# Mutating a minibinder against bacterial topoisomerase II

The binder covers a patch of bacterial topoisomerase II made mostly of β-strands. One of them offers its backbone for pairing, amid a mix of methionines, histidines and acidic side chains.

Target sequence: MTNTLPTTPNPLAGHSVMQMLDVAMSAIIGDYDDTDLVPEWQWVKRMASHEHVGVKDDSAYEFTLNLAMELDVIPPALQPLLTAVQQAGVNYILFYND

Starting 69-residue minibinder: SSSRSPFSLMLLVEVPISVPITDEEIRELADEVVREAKEYYDVSDDDEYELHRAYYKDDNLNVYIRIIQ

The predicted pose of the binder on its target:
């Protein structure tokens, strides 16, 4: 079913909705200790278009990659994931530290 | 046993607003967006969602909604 016919005004019609997939890095490359020592994290941090890194009591460590942007050579461990995300027609992926 | 996917579905919503809105209004927005997403994505009627983040940048409210499947 498509939503092509005009109906009553929808206040949400004035915004953009984009599909994004999120994934724990450890689910891709296995357990690690220090993100600064993980090449895949170094690459993602360099390529990300959005980031949220918490301070103090906030342990958030999240980076969003826009796959439609120009990317450096993709780390081999990430290639199968990024290929699958692109094949699903999704342009955004958020990596988080678990 | 089940196979675990390495990723989850999330929706990024960008709302062009100039002033902050309340947490309740953000929840109402998320409810509507998820309801619409059930028409366009493989989202079950029983799937729940979580507001992951909401922040303002460049006169937009950015809302990250994780679909719990």
């Amino acid at each position: 079913m498509t939503n092509t016919l005009p109906t009553t005004p929808n206040p949400l019609a004035g915004h953009s909705v984009m599909q994004m997939l999120d994934v724990a890095m450890s689910a891709i490359i296995g357990d690690y200790d220090d993100t600064d020592l993980v090449p895949e994290w170094q690459w993602v941090k360099r390529m990300a278009s959005h980031e949220h890194v918490g301070v103090k009591d906030d342990s958030a460590y999240e980076f969003t990659l826009n796959l439609a942007m120009e990317l450096d050579v993709i780390p081999p461990a990430l290639q199968p994931l990024l290929t699958a995300v692109q094949q699903a027609g999704v342009n955004y992926i958020l990596f988080y530290n678990d | 046993s089940s196979s675990r996917s390495p990723f989850s579905l999330m929706l990024l919503v960008e709302v062009p607003i100039s002033v902050p809105i309340t947490d309740e209004e953000i929840r109402e927005l998320a409810d509507e967006v998820v309801r619409e997403a059930k028409e366009y994505y493989d989202v079950s009627d029983d799937d729940e969602y979580e507001l992951h983040r909401a922040y303002y940048k460049d006169d937009n409210l950015n809302v990250y909604i994780r679909i719990i499947q």

The binder's first strand lies along that target strand, with binder Ser8, Met10, Leu12 and Glu14 making backbone hydrogen bonds to target Asp22, Met20, Met18 and Ser16, respectively. All structures and binding effects here are computed predictions, not laboratory measurements. Each mutant is made from, and compared with, the best binder so far, called the parent sequence.

Mutant 1. Glu14→Pro on the binder lowers predicted binding relative to the parent sequence. Glu14 pairs with target Ser16 and rests against Met18, whereas the mutant has no reliable placement. Proline lacks an amide hydrogen and restricts the backbone, which probably disrupts the pairing.

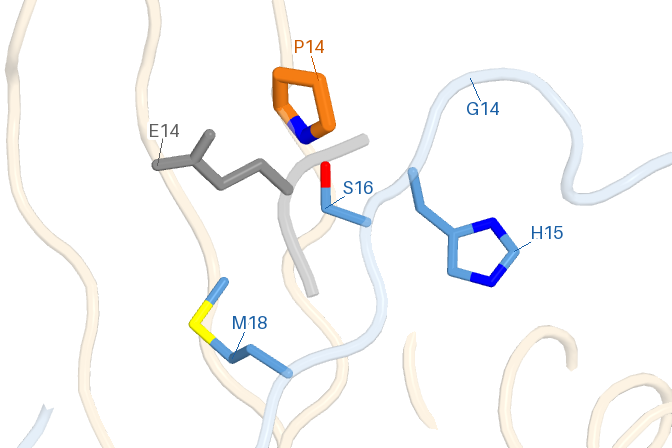
Binder Glu14→Pro near target His15, Ser16 and Met18, with the old side chain gray, the new one orange and target residues blue. In every panel, a dashed line is a polar contact in that particular model; a bond that most other predictions lack is treated as absent in the text.

Mutant 2. The effect of Glu14→Gln on predicted binding is about neutral. Glutamine keeps both the backbone bond to target Ser16 and the contact with Met18, suggesting that the backbone matters more here than the charge. The parent sequence retains Glu14.

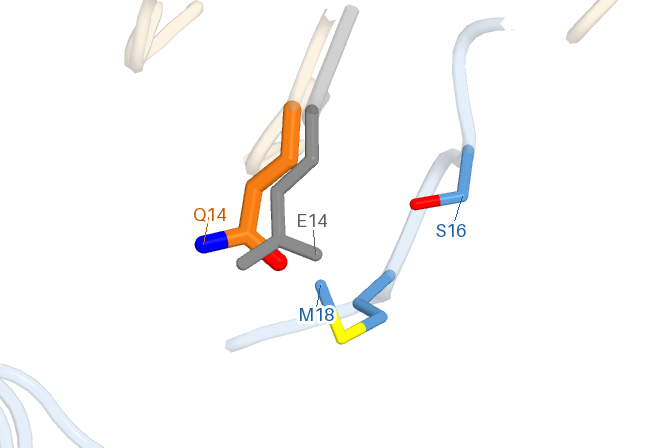
Binder Glu14→Gln beside target Ser16 and Met18.

Mutant 3. The modelled affinity conferred by Val13→Tyr with Tyr40→Ser trails that of the parent sequence. Val13, in the first strand, touches target His15, while Tyr40, in the binder's helix, has no steady target contact. The mutant cannot be placed with confidence. Tyrosine may be too bulky at position 13, but either mutation could be responsible.

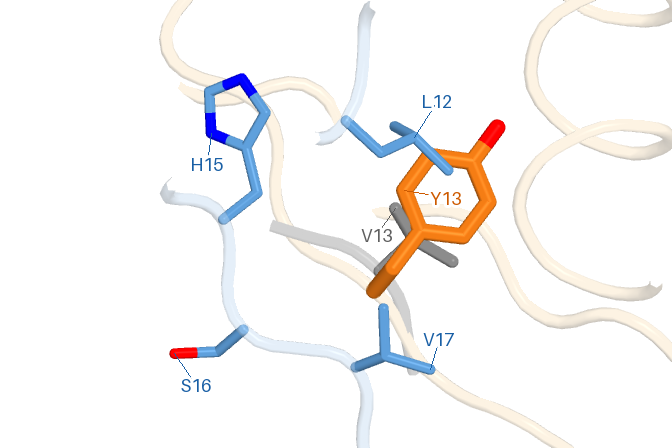
Binder Val13→Tyr among target Leu12, His15, Ser16 and Val17.

Mutant 4. The variant with Leu12→Phe and Tyr55→Phe is predicted to gain a great deal of affinity. Position 12 keeps its backbone bond to target Met18, while its packing moves from target Met18 and Met20 to Met20, His50 and Tyr92. In the binder's second strand, Tyr55 only grazes target His50, but Phe55 lies against both His50 and His52. Binder Tyr64 also gains a hydrogen bond and packing with target His52. Better aromatic packing is a plausible cause, though neither mutation can be credited alone. Both carry forward.

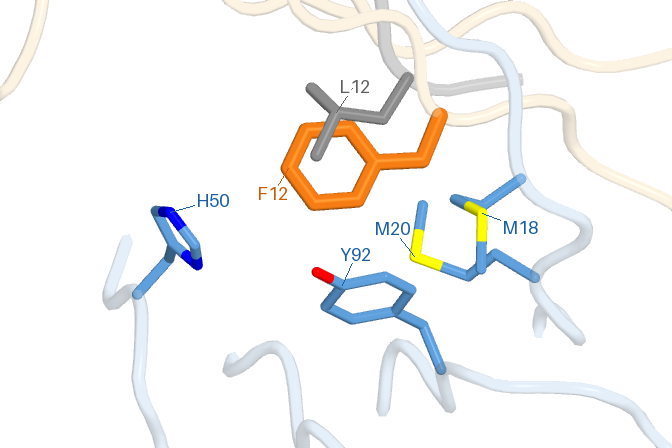
Binder Leu12→Phe with target Met18, Met20, His50 and Tyr92.

Mutant 5. With Phe12→Val, Ile17→Lys and Arg66→His, computed binding goes down steeply. In the parent sequence, Phe12 reaches target Met20, His50 and Tyr92, loop residue Ile17 brushes target Pro11, and third-strand Arg66 forms a salt bridge with target Asp22. No dependable complex emerges for the mutant. Losing the ring or the salt bridge could explain this, but the three effects cannot be separated.

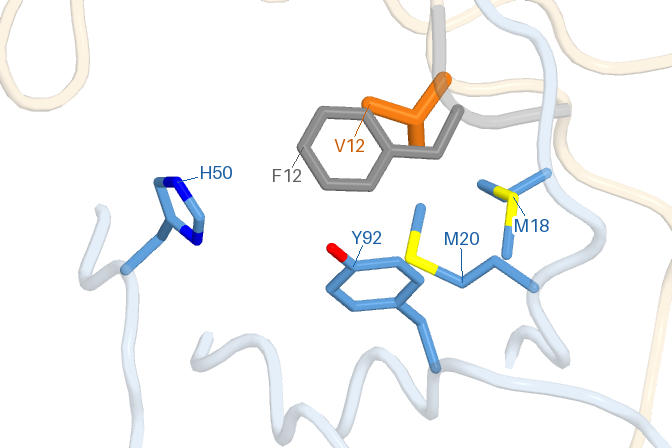
Binder Phe12→Val, overlaid on the parent's pose, with target Met18, Met20, His50 and Tyr92.

Mutant 6. Glu32→Asp and Phe55→Leu on the binder put predicted binding far below that of the parent sequence. Helix residue Glu32 scarcely meets target His15, whereas Phe55 sits against target His50 and His52. The mutant's placement is uncertain. The missing ring is the likelier cause, although aspartate also suits a helix less well than glutamate does.

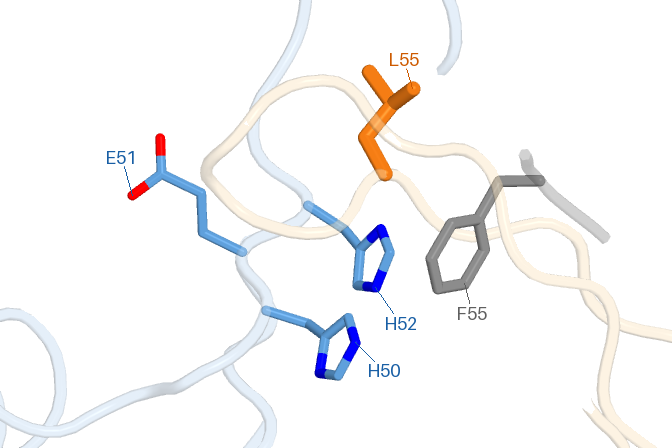
Binder Phe55→Leu, overlaid on the parent's pose, with target His50, Glu51 and His52.

Mutant 7. The effect of Asn62→His on modelled binding is strongly detrimental. This third-strand position only skims target His50 before and after, so its own contacts do not explain the result. Elsewhere, binder Phe12 trades target His50 for Met18, binder Val13 leaves target His15, and binder Tyr64 loses its hydrogen bond to target His52. The larger side chain may disturb the fit indirectly.

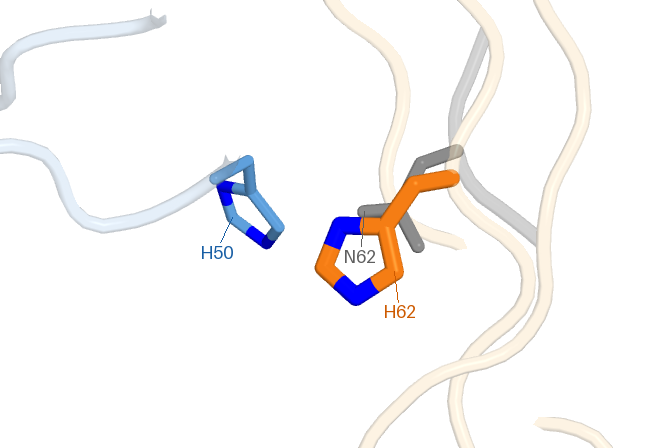
Binder Asn62→His beside target His50.

Mutant 8. The predicted affinity conferred by Leu9→Pro exceeds that of the parent sequence. First-strand Leu9 leans on target Gln19, while proline only brushes target Met20 and Leu21. Binder Phe7 loses contact with target Leu21, but binder Arg4 gains a salt bridge to target Glu62 and a backbone hydrogen bond to Tyr96. Unlike position 14, position 9 has no backbone bond to the target to lose, and proline may help orient the preceding loop. Pro9 is kept.

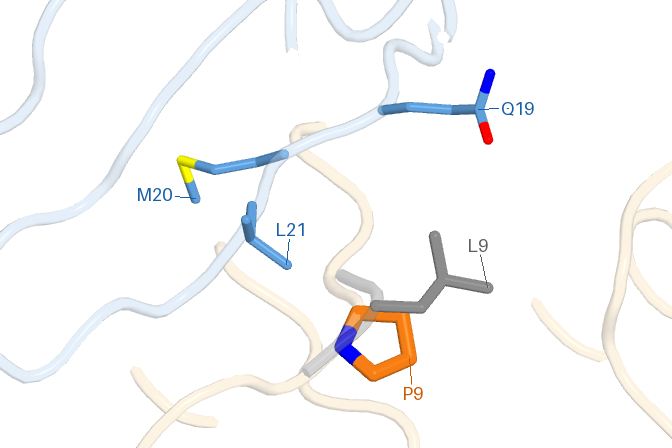
Binder Leu9→Pro with target Gln19, Met20 and Leu21.

Mutant 9. The Val13→Asn variant is expected to lose much of its affinity. Val13 now contacts target His15 and Val17, and with asparagine no trustworthy arrangement is found. Valine is nonpolar and favors strands, while asparagine offers neither property. A preference for a compact, nonpolar residue would also fit mutant 3.

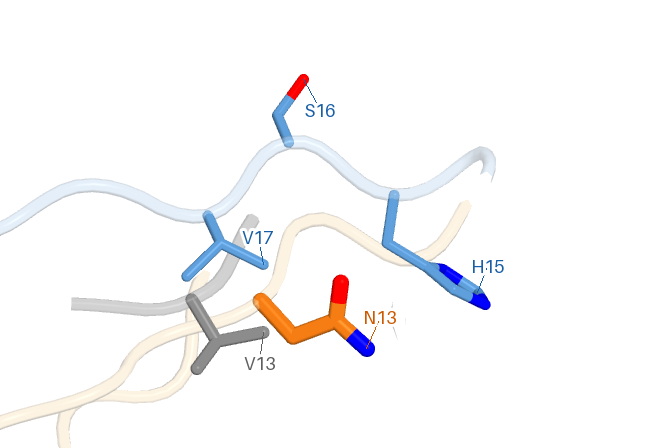
Binder Val13→Asn with target His15, Ser16 and Val17.

Mutant 10. With Tyr41→Asp, predicted binding falls sharply. Tyr41 reaches from the binder's helix to target Gln19, and the mutant has no convincing position on the target. A short, charged side chain probably cannot replace the ring's packing and is costly to shield from water.

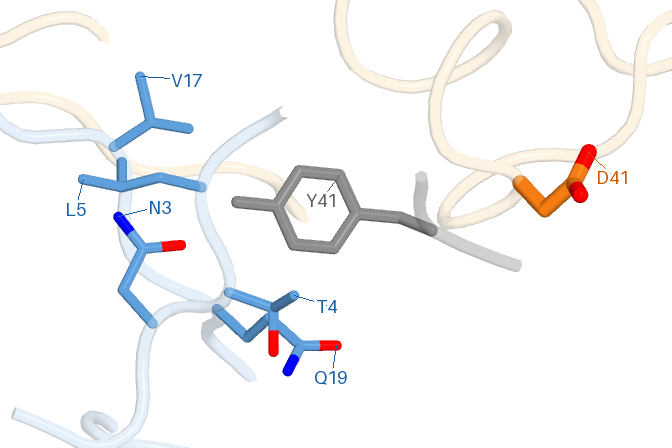
Binder Tyr41→Asp, overlaid on the parent's pose, near target Leu5, Val17 and Gln19.

Mutant 11. Ser5→Pro on the binder raises computed binding above that of the parent sequence. This loop position keeps its backbone hydrogen bond to target Tyr96. Farther away, binder Val33 gains contact with target Leu12, and binder Arg66 loses its salt bridge to target Asp22. Proline may stiffen the loop in a shape suited to the target. Pro5 carries forward.

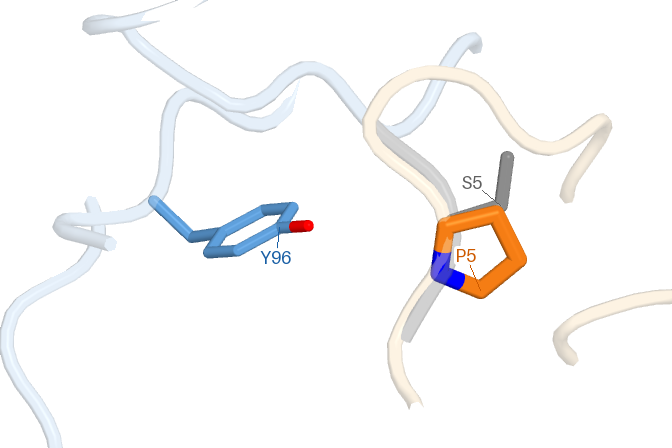
Binder Ser5→Pro beside target Tyr96.

Mutant 12. The effect of Lys57→Glu on predicted binding is roughly neutral. In the second strand, lysine's packing against target His50 gives way to a hydrogen bond from glutamate. Binder Val15 and Ile21 replace Val33 and Glu36 against target Leu12, and binder Glu14 loses a hydrogen bond to target Ser16. These exchanges appear to cancel, and Lys57 stays.

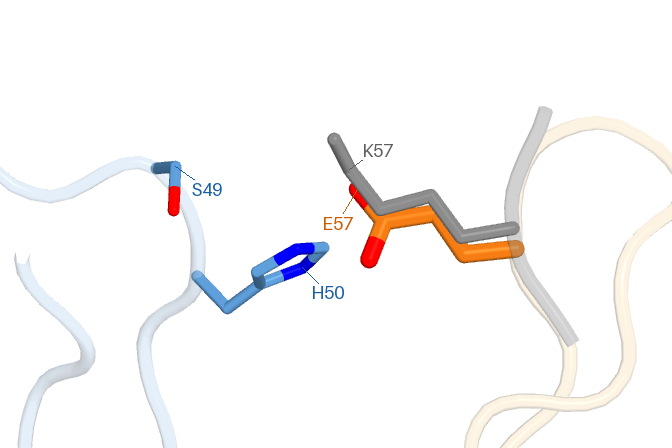
Binder Lys57→Glu with target Ser49 and His50.

Mutant 13. The computed affinity conferred by Ser8→Gly trails far behind that of the parent sequence. Ser8 pairs with the backbone of target Asp22, but glycine makes only glancing contact with target Met20, Leu21 and Asp22. The binder shifts: its Arg4 loses a salt bridge to target Asp22, and its Arg4 and Pro5 both lose their bonds to target Tyr96. Glycine's flexibility probably loosens this end of the strand.

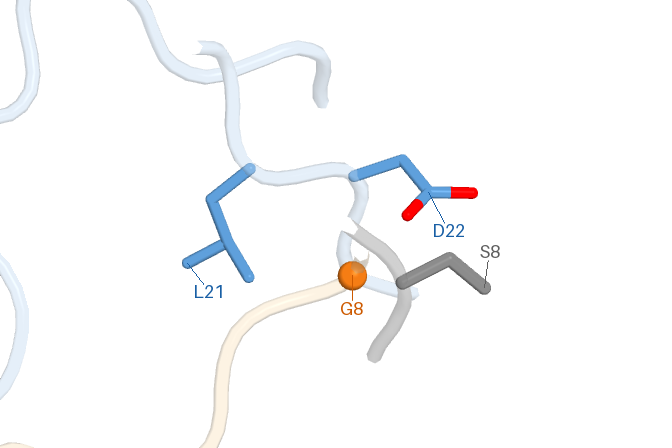
Binder Ser8→Gly with target Leu21 and Asp22.

Mutant 14. The Phe7→Met variant is predicted to keep about the affinity of the parent sequence. At the start of the first strand, Phe7 contacts target Val23, Ala27 and Ile28, while methionine retains only Val23. Binder Val33 also leaves target Leu12. The ring's extra contacts seem dispensable, but the parent sequence is unchanged.

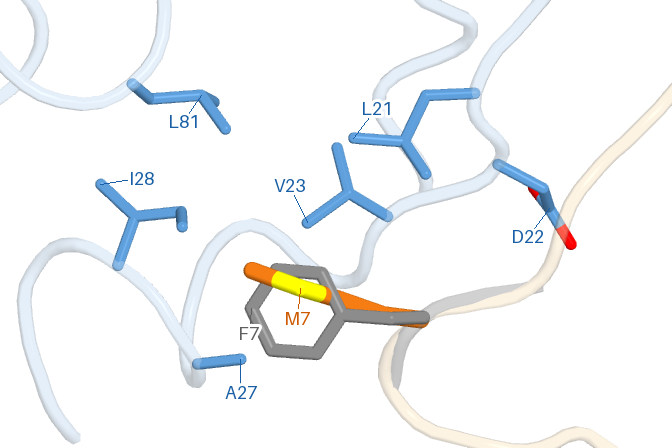
Binder Phe7→Met near target Val23, Ala27, Ile28 and Leu81.

Mutant 15. With Phe7→Met, Tyr41→Phe and Asn60→Ile, modelled binding goes up. Met7 again contacts only target Val23, and third-strand position 60 has no steady target contact either way. Position 41 moves from target Gln19 to the nonpolar Leu12 and Val17, which suits a ring without a hydroxyl. Binder Phe12, Tyr40 and Tyr64 gain packing against target Met18, Leu12 and Thr64, respectively, while some other contacts with target His15, Ser16 and Val17 lapse. Since Met7 alone is neutral, the gain probably involves Phe41, Ile60 or the combination. All three are kept.

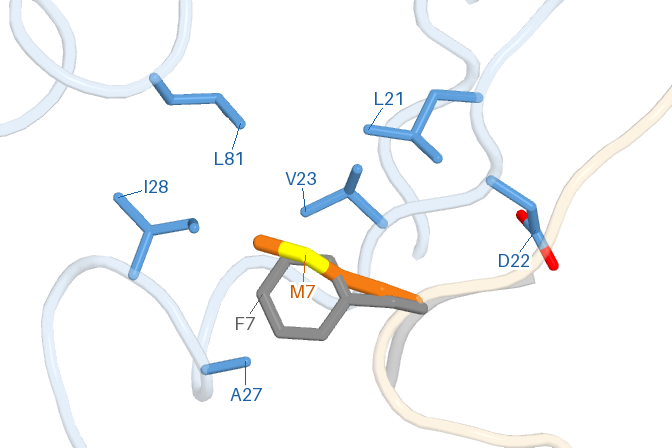
Binder Phe7→Met in mutant 15, near target Val23, Ala27, Ile28 and Leu81.

Mutant 16. His52→Val on the binder sends predicted binding far below that of the parent sequence. This second-strand histidine lies against target Glu62 and hydrogen-bonds to it, whereas valine makes no lasting target contact. Binder Arg4 also loses its links to target Asp22, Glu62 and Tyr96. The histidine may support a polar network that valine's side chain cannot join.

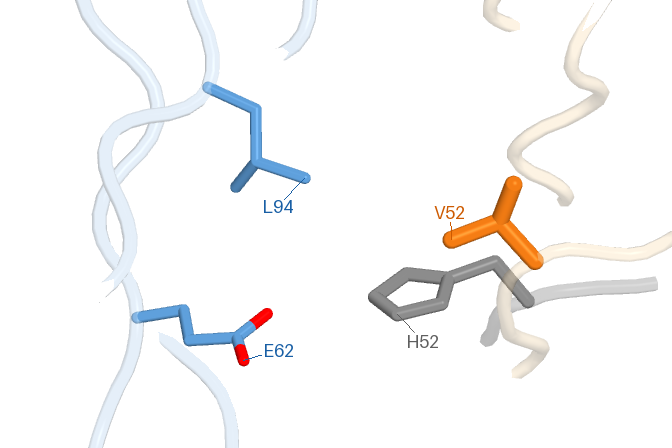
Binder His52→Val with target Glu62 and Leu94.

The best design overall is mutant 15, which carries Ser5→Pro, Phe7→Met, Leu9→Pro, Leu12→Phe, Tyr41→Phe, Tyr55→Phe and Asn60→Ile. Its interface is modelled with confidence, and it is predicted to bind far better than the starting design.

Final sequence: SSSRPPMSPMLFVEVPISVPITDEEIRELADEVVREAKEYFDVSDDDEYELHRAFYKDDILNVYIRIIQ

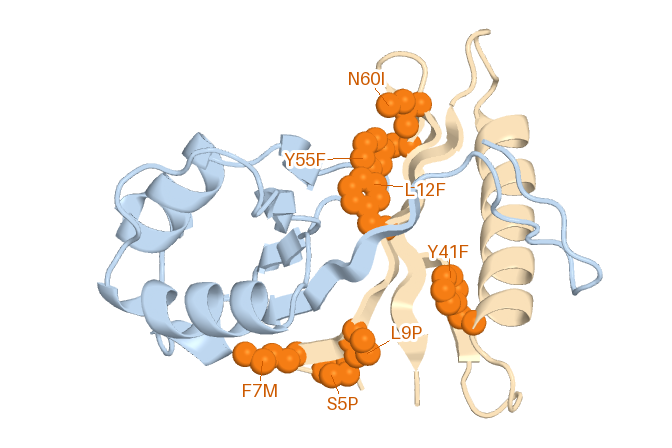
The final complex, with the target pale blue, the binder pale orange and side chains that differ from the start as orange spheres.

Against this target, the predictions favor a binder strand that pairs through positions 8, 10, 12 and 14 with the target backbone from Asp22 to Ser16. Around it, they favor phenylalanines at binder positions 12 and 55, tested as a pair, beside target His50, along with a compact nonpolar residue at 13 and an aromatic ring at 41. Target Asp22 and Glu62 appear to want hydrogen-bond donors and positive charges, supplied in the final model by binder Arg4, His52, Arg53 and Arg66. Proline is favored at binder positions 5 and 9, while 7 and 57 tolerate some variation and 14 accepts glutamine.

The predictions argue against proline at binder position 14, glycine at 8, asparagine at 13, aspartate at 41, valine at 52 and histidine at 62. Smaller aliphatic residues at 12 and 55 also look unfavorable, though they appear only alongside other mutations.